The binder covers a patch of helices and loops on methionine synthase from Bacteroidales, where nonpolar side chains lie among polar and charged ones. It is a minibinder of 63 residues that meets this surface with two helices and the loop between them.

Target sequence: MCNLKTENVSGVASLQDEMSRRVLLLDGSTGVELLRLIPCAVNPDMLSVTHPELVARMHRSWLEAGADIIETNTFNSNRLSQSGYCNYGNIVQLNIVSTRLARVEADRFMRENPGKRCFVAGAMGPTAFSSSLSGNKAIDGCRAVDFDTLVDVFEEQAEGLIEGGADVILAETMYDLGNVRAAISGIGLACEKLHREVPYIASVSVSGKTGRMYSGHTLESFVAAMSDFSPLAIGLNCSDAPERINPYVRRLATFSSFPLIYYPNAGHPDETGNYGVTPQMFAESLGPLLADRLLNIVGGCCGTTTAHIRMLKAFWLNEW

Starting binder: MSDDDEEKKIRKAIIKALEKAMDSLGEYLDEHVKDPKNKKEVQIIIDIIFLLYFIWEAVKNAL

In silico complex, binder last:
């Protein structure tokens, strides 16, 4: 009953209000950072349960770097992806635990810093399964699954993210519109089941060369697909370094009326695993988009560190 | 040492023991997760890790 009876400010209302007033800062790479700290980990999502203090400290470090939104350690916390790790455990519990770790750190940070508003984004990755790519030669290793199965898989994950206290579900790194639609449908079913209204964001990855998703779908078709729904924001993440993707963000802004999210990679990893875009280069590359007021949420994806997030905030976001 | 300080010291020791147990079971899973023959054993170990986690969470919140 708490969700049905709340007339108080919810995380949803507070997030929408903050987005209307300023550009929000999303954290950086979660899975890559955890593997740097525990390189022998096979299943990074299970680190929420096996190393909860480590995951909590990571969330805290992003908040201290200035992030307004921290992502849960749940990118692969769905039945299909976890089966690939031979994890046959309870998916809902895995998402609850991971989300609660972020929720606790965000709430503690706000208590220690009155006036700061911090939000938890439930990370929902695309899976390596698709209902529409089973004949598509663009993505190696993508496995066929029907649409209703994907919806059920995403509903199960969303249930845990919502129960764990996510303010928003971030369906991210999506490479196929079928998976985007399935994620949104699954979120809707979970909200209905739990009698909750939790917003969602849809973010896709595109080729730096073509600006298309791996499925071949265009940004125009992505926006058209989103017109059937009410996402809090749409945008682009991961994909490539900022200089390669920035033009596609500008193009997206020309034909989309949705609020925009953008969090690119800090380059590509070299043979030693080091990404080439420094904190200063990262902040400078994103500056023109921020100066032109194209973005509502900005952050980092693969290869970004707390230094990248701190620099971005210091260069462009302190006055917002 | 006050009774409050002694209680906190005991709770921190329990937390450390739980963290060691969760870490050790996680390492065991990493060594055995690649073999589907162990599905039932893997499920039991995962259930135990979650149980330990929820105890850890309860003790942590009491601090």
């Amino acid at each position: 009953m708490c969700n049905l009876k709340t007339e108080n400010v919810s995380g949803v209302a507070s997030l929408q209000d903050e987005m209307s007033r300023r550009v929000l800062l999303l954290d950086g790479s979660t899975g890559v950072e955890l593997l740097r700290l525990i390189p022998c980990a096979v299943n990074p999502d299970m680190l929420s349960v096996t190393h909860p203090e480590l995951v909590a400290r990571m969330h805290r470090s992003w908040l201290e770097a200035g992030a307004d939104i921290i992502e849960t350690n749940t990118f692969n916390s769905n039945r299909l992806s976890q089966s690939g790790y031979c994890n046959y455990g309870n998916i809902v519990q895995l998402n609850i635990v991971s989300t609660r770790l972020a929720r606790v750190e965000a709430d503690r940070f706000m208590r220690e810093n009155p006036g700061k508003r911090c939000f938890v984004a439930g990370a929902m990755g695309p899976t390596a399964f698709s209902s529409s790519l089973s004949g598509n030669k663009a993505i190696d290793g993508c496995r066929a699954v029907d649409f209703d199965t994907l919806v059920d898989v995403f509903e199960e994950q969303a249930e845990g993210l919502i129960e764990g206290g996510a303010d928003v579900i971030l369906a991210e790194t999506m490479y196929d519109l079928g998976n985007v639609r399935a994620a949104i449908s699954g979120i809707g079913l979970a909200c209905e089941k739990l009698h909750r209204e939790v917003p969602y964001i849809a973010s896709v990855s595109v080729s730096g060369k073509t600006g298309r998703m791996y499925s071949g779908h265009t940004l125009e078709s992505f926006v058209a697909a989103m017109s059937d729904f009410s996402p809090l924001a749409i945008g682009l993440n991961c994909s490539d370094a900022p200089e390669r993707i920035n033009p596609y963000v500008r193009r997206l802004a020309t034909f989309s009326s949705f609020p925009l999210i953008y969090y690119p990679n800090a380059g590509h990893p070299d043979e030693t695993g080091n990404y080439g875009v420094t904190p200063q280069m990262f902040a400078e590359s994103l500056g023109p988009l921020l100066a032109d007021r194209l973005l509502n949420i900005v952050g980092g994806c693969c290869g970004t560190t707390t230094a990248h997030i701190r620099m971005l905030k210091a260069f462009w976001l302190n006055e917002w | 040492m006050s009774d409050d300080d002694e209680e906190k010291k005991i709770r921190k020791a329990i937390i450390k023991a739980l963290e060691k147990a969760m870490d050790s079971l996680g390492e065991y899973l990493d060594e055995h997760v690649k073999d589907p023959k162990n599905k039932k054993e893997v499920q039991i170990i995962i259930d135990i890790i979650f149980l330990l986690y929820f105890i850890w969470e309860a003790v942590k919140n009491a601090l």

All structures and outcomes here are computed, so the rankings express how good each interface is predicted to be, with no experiment behind them. Substitutions are always in the binder. Each design is made from the current lead, the best so far, and compared with it.

What does D23→E do in the binder's first helix?

Result: The design scores above the starting binder and becomes the current lead. D23 rests against the target's H51 and hydrogen bonds to it. The longer glutamate keeps the packing without the bond, and the binder's W56 loses touch with the target's L101. These contacts do not explain the gain.

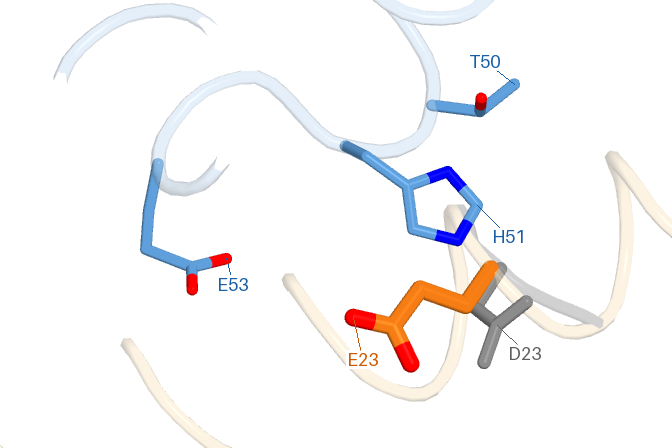
D23→E beside the target's T50, H51 and E53, with the old side chain gray, the new one orange and target residues blue. In every panel, a dashed line is a polar contact in that particular model; a bond that most other predictions lack is treated as absent in the text.

How does Y53→R fare in the second helix?

Result: It brings a predicted loss, and tyrosine stays. Y53 lies against the target's V49, P52 and V97. Arginine reaches the same residues and adds a hydrogen bond to the backbone of S48. Nearby, the binder's I49 loses the target's V49, while its F50 trades V97 for M46. This nonpolar patch probably suits a broad ring better than a flexible, charged chain.

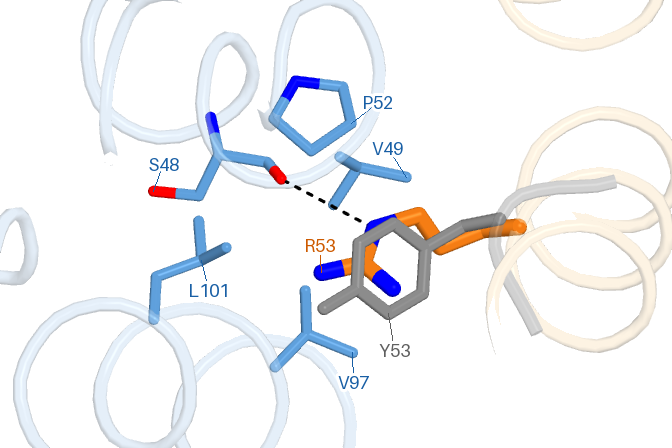
Y53→R with the target's S48, V49, P52, V97 and L101.

What happens with Y53→W and K60→R together, both in the second helix?

Result: The pair scores above the current lead and is carried forward. Tryptophan keeps the tyrosine's contacts, extends to the target's L101 and hydrogen bonds to the backbone of S48. K60 has no lasting contact in the previous lead, whereas R60 forms a salt bridge with the target's E105, though close to the like-charged R108.

Elsewhere, the binder's W56 regains L101, its E23 forms a backbone hydrogen bond with the target's T50, and its I46 leaves N87. The wider ring and the new salt bridge are both plausible causes, and neither is tested alone.

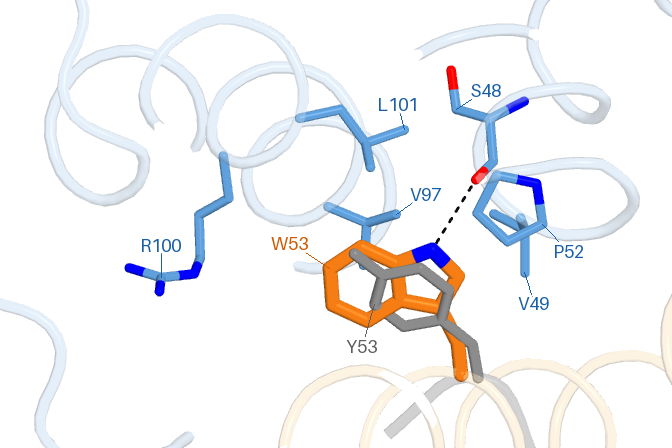
Y53→W among the target's S48, V49, P52, V97, R100 and L101.

What comes of K39→R, early in the second helix?

Result: The design scores about level with the current lead, so lysine remains. Both long, positively charged side chains lie against the target's Y88, and they appear to serve equally well.

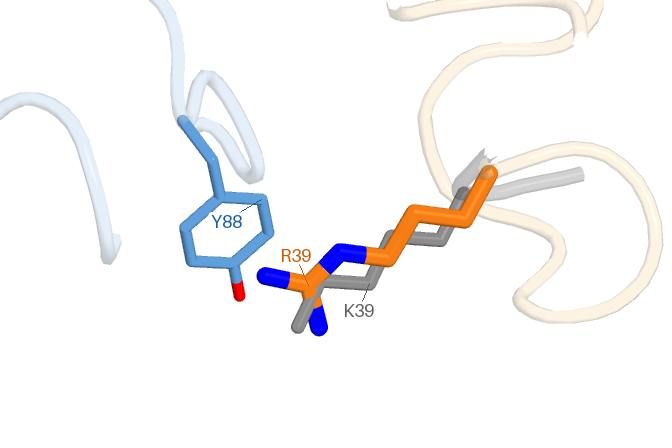
K39→R next to the target's Y88.

How does the second helix respond to F50→Q?

Result: The predicted loss is large, and the substitution is dropped. F50 nestles against the target's V49, Q93, L94 and V97. With glutamine, the binder cannot be placed reliably, so there are no new contacts to read. A smaller, polar side chain is likely a poor replacement for a ring that fits this mostly hydrophobic site.

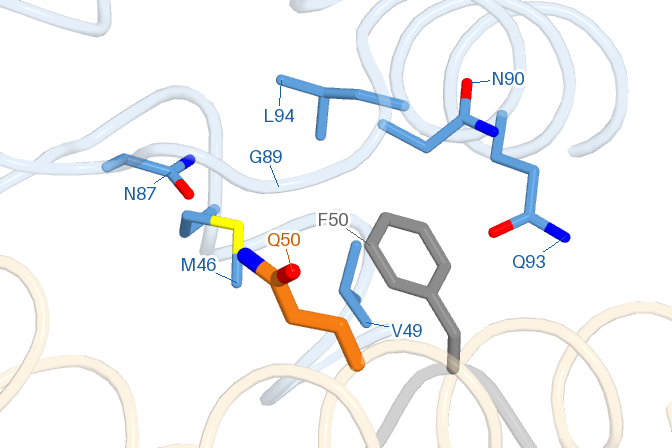
F50→Q, with the variant laid onto the earlier design's pose, near the target's M46, V49, Q93 and L94.

What is the effect of Q43→I, also in the second helix?

Result: The ranking hardly moves, and glutamine is kept. Q43 only grazes the target's Y88 and G89, while isoleucine sits against Y88. The binder's V42 also picks up Y88 and its I46 meets G89, but its I49 loses the target's T50. The extra packing along this loop yields no net predicted benefit.

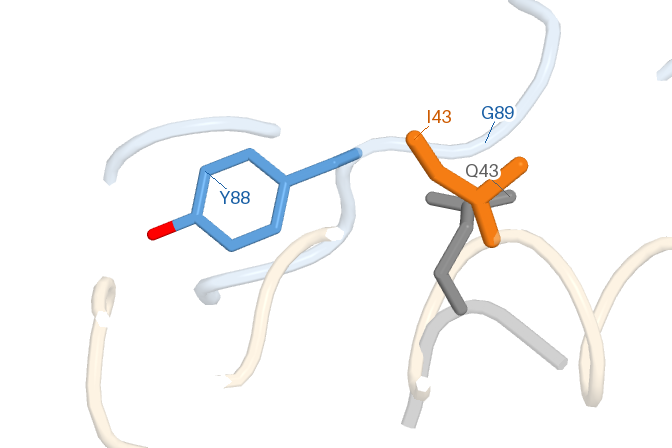
Q43→I beside the target's Y88 and G89.

Back in the first helix, what does E23→H do?

Result: A predicted gain makes this design the current lead. Histidine still lies against the target's H51 and, in place of the backbone hydrogen bond with T50, forms a hydrogen bond to E53. Aspartate and glutamate both put negative charge near that acidic residue, so a side chain able to donate a hydrogen bond may be the better match.

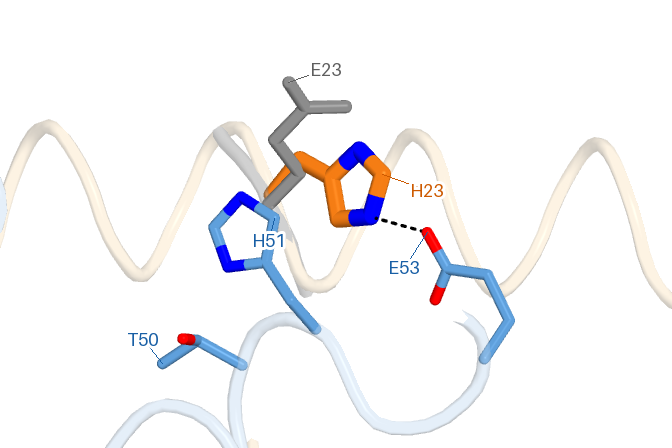
E23→H with the target's T50, H51 and E53.

How does F54→L in the second helix compare?

Result: It scores much like the current lead and is not adopted. F54 covers the target's Q93 and V97, whereas the smaller leucine just brushes Q93. Since that reduction has little predicted cost, this ring seems to play a secondary part.

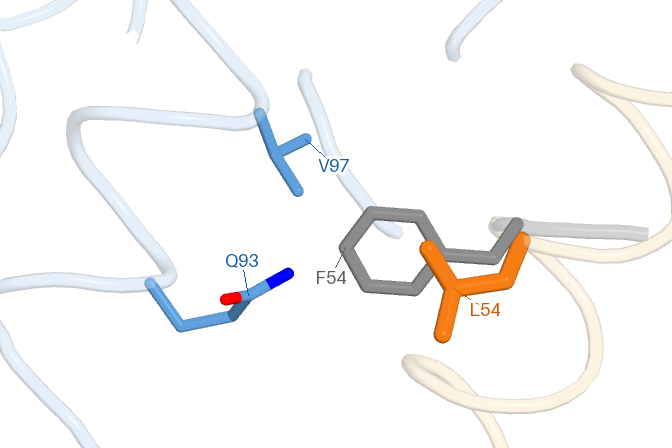
F54→L near the target's Q93 and V97.

What follows from combining F50→W and E57→D in the second helix?

Result: The design scores far below the current lead, and both substitutions are discarded. In the lead, F50 occupies the site by the target's V49 and L94, and E57 forms a salt bridge with the target's R100. The variant has no dependable modelled position. Tryptophan may be too bulky, aspartate may be too short to reach R100, or both may be true.

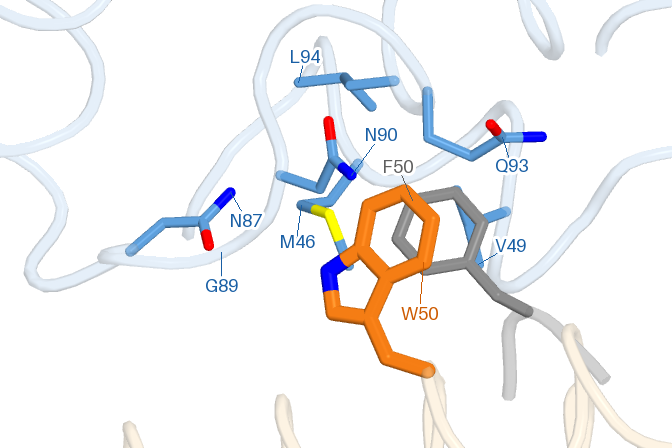
F50→W with the target's M46, V49, Q93 and L94.

What about M22→L in the first helix, along with P36→K in the loop?

Result: Together they give a predicted loss, leaving the lead unchanged. Leucine touches the target's T50 and P52 just as methionine does, and neither residue at binder position 36 holds a stable contact. The contacts therefore offer no explanation. Branched leucine might fit less snugly, or removing proline might loosen the loop.

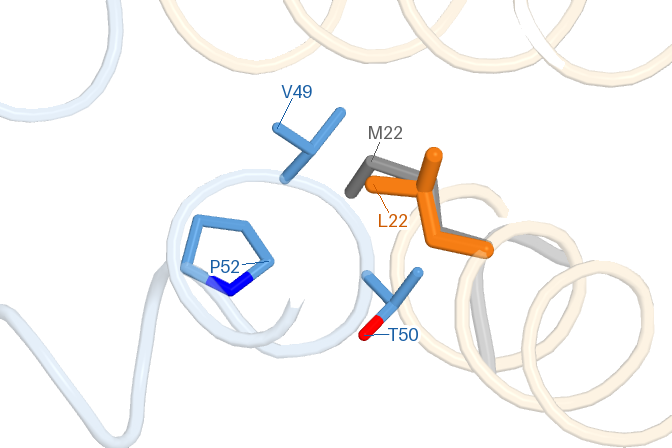
M22→L against the target's V49, T50 and P52.

How do E19→R in the first helix and E57→K in the second fare as a pair?

Result: This design falls far below the current lead and is set aside. In the lead, the binder's E19 touches the like-charged E53 of the target, and E57 pairs with R100. After both charges are reversed, the prediction settles on no trustworthy arrangement. Arginine could in principle complement E53, but lysine would face R100 with the same charge. That repulsion is a reasonable suspect, although the two effects cannot be separated.

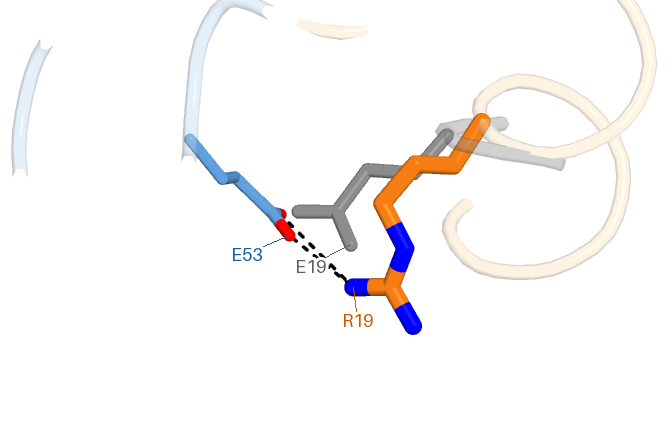
E19→R beside the target's E53.

What does V33→S do in the binder's loop?

Result: There is no appreciable predicted change, and valine stays. V33 leans on the target's C86, which the smaller, polar serine scarcely reaches. This hydrophobic contact appears to contribute little.

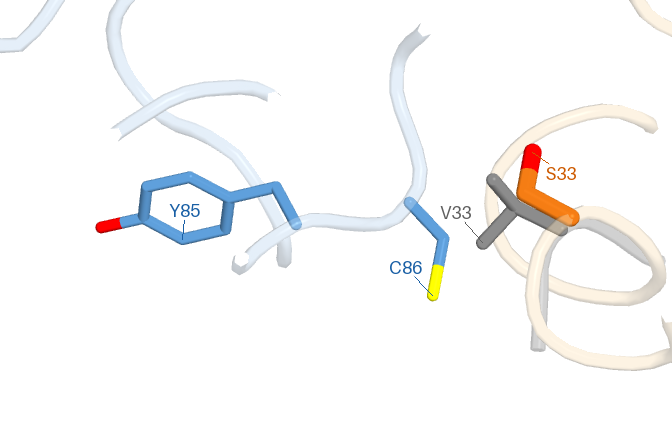
V33→S near the target's Y85 and C86.

What is the outcome of M22→Y in the first helix?

Result: A large predicted loss keeps methionine in place. Tyrosine retains the contacts with the target's T50 and P52 and adds a hydrogen bond to E53, while the binder's I46 gains the target's M46. Those additions do not account for the drop. One possibility is that this spot needs a slim, flexible side chain and accommodates a rigid ring badly.

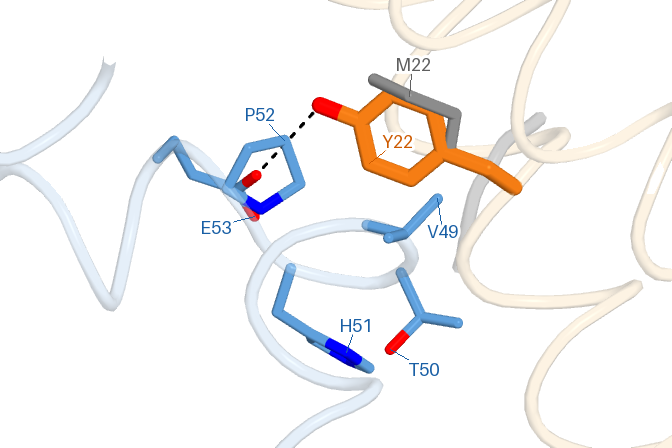
M22→Y with the target's V49, T50, H51, P52 and E53.

What happens when the first helix carries both E19→D and D30→Y?

Result: The pair scores far below the current lead and is not kept. The shorter D19 nearly loses touch with the target's E53. D30 rests on the target's V42, whereas tyrosine meets A41 instead. Lost packing at position 19 or awkward bulk at position 30 could be responsible, and this design cannot tell them apart.

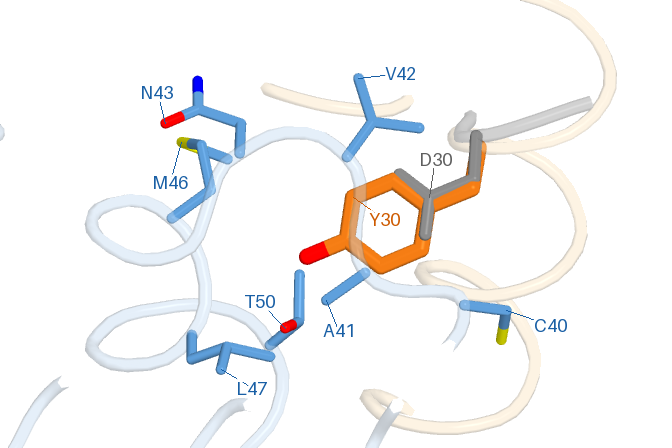
D30→Y near the target's C40, A41, V42 and M46.

The best design overall is the lead established by E23→H. It differs from the starting binder by D23→H, Y53→W and K60→R, scores far above it, and has a confidently predicted interface.

Final binder: MSDDDEEKKIRKAIIKALEKAMHSLGEYLDEHVKDPKNKKEVQIIIDIIFLLWFIWEAVRNAL

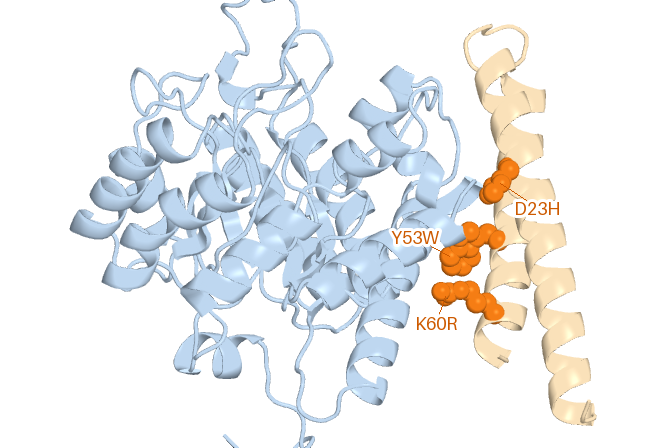
The whole final complex, with the target pale blue, the binder pale orange and the side chains that differ from the start as orange spheres.

So what does this target want from a binder?

The predictions favor aromatic side chains on the hydrophobic patch formed by the target's V49, P52, L94, V97 and L101. Phenylalanine at binder position 50 has the clearest support. The best design adds tryptophan at 53, backed by W56, though its gain comes jointly with R60.

Around that core, the predictions favor histidine at 23 to meet the target's H51 and E53, and methionine at 22 against T50 and P52. The best design also pairs its E57 with the target's R100 and its R60 with E105, but neither salt bridge is tested in isolation. Binder positions 33, 39, 43 and 54 tolerate the substitutions tried.

The substitutions to avoid, on these predictions, are glutamine at 50, arginine at 53 and tyrosine at 22. Replacing E57, enlarging F50 or D30, altering E19, and introducing L22 or K36 call for caution, since each scores lower only as part of a pair. An added hydrogen bond is no guarantee of a predicted gain here, where shape and chemical fit seem to matter more.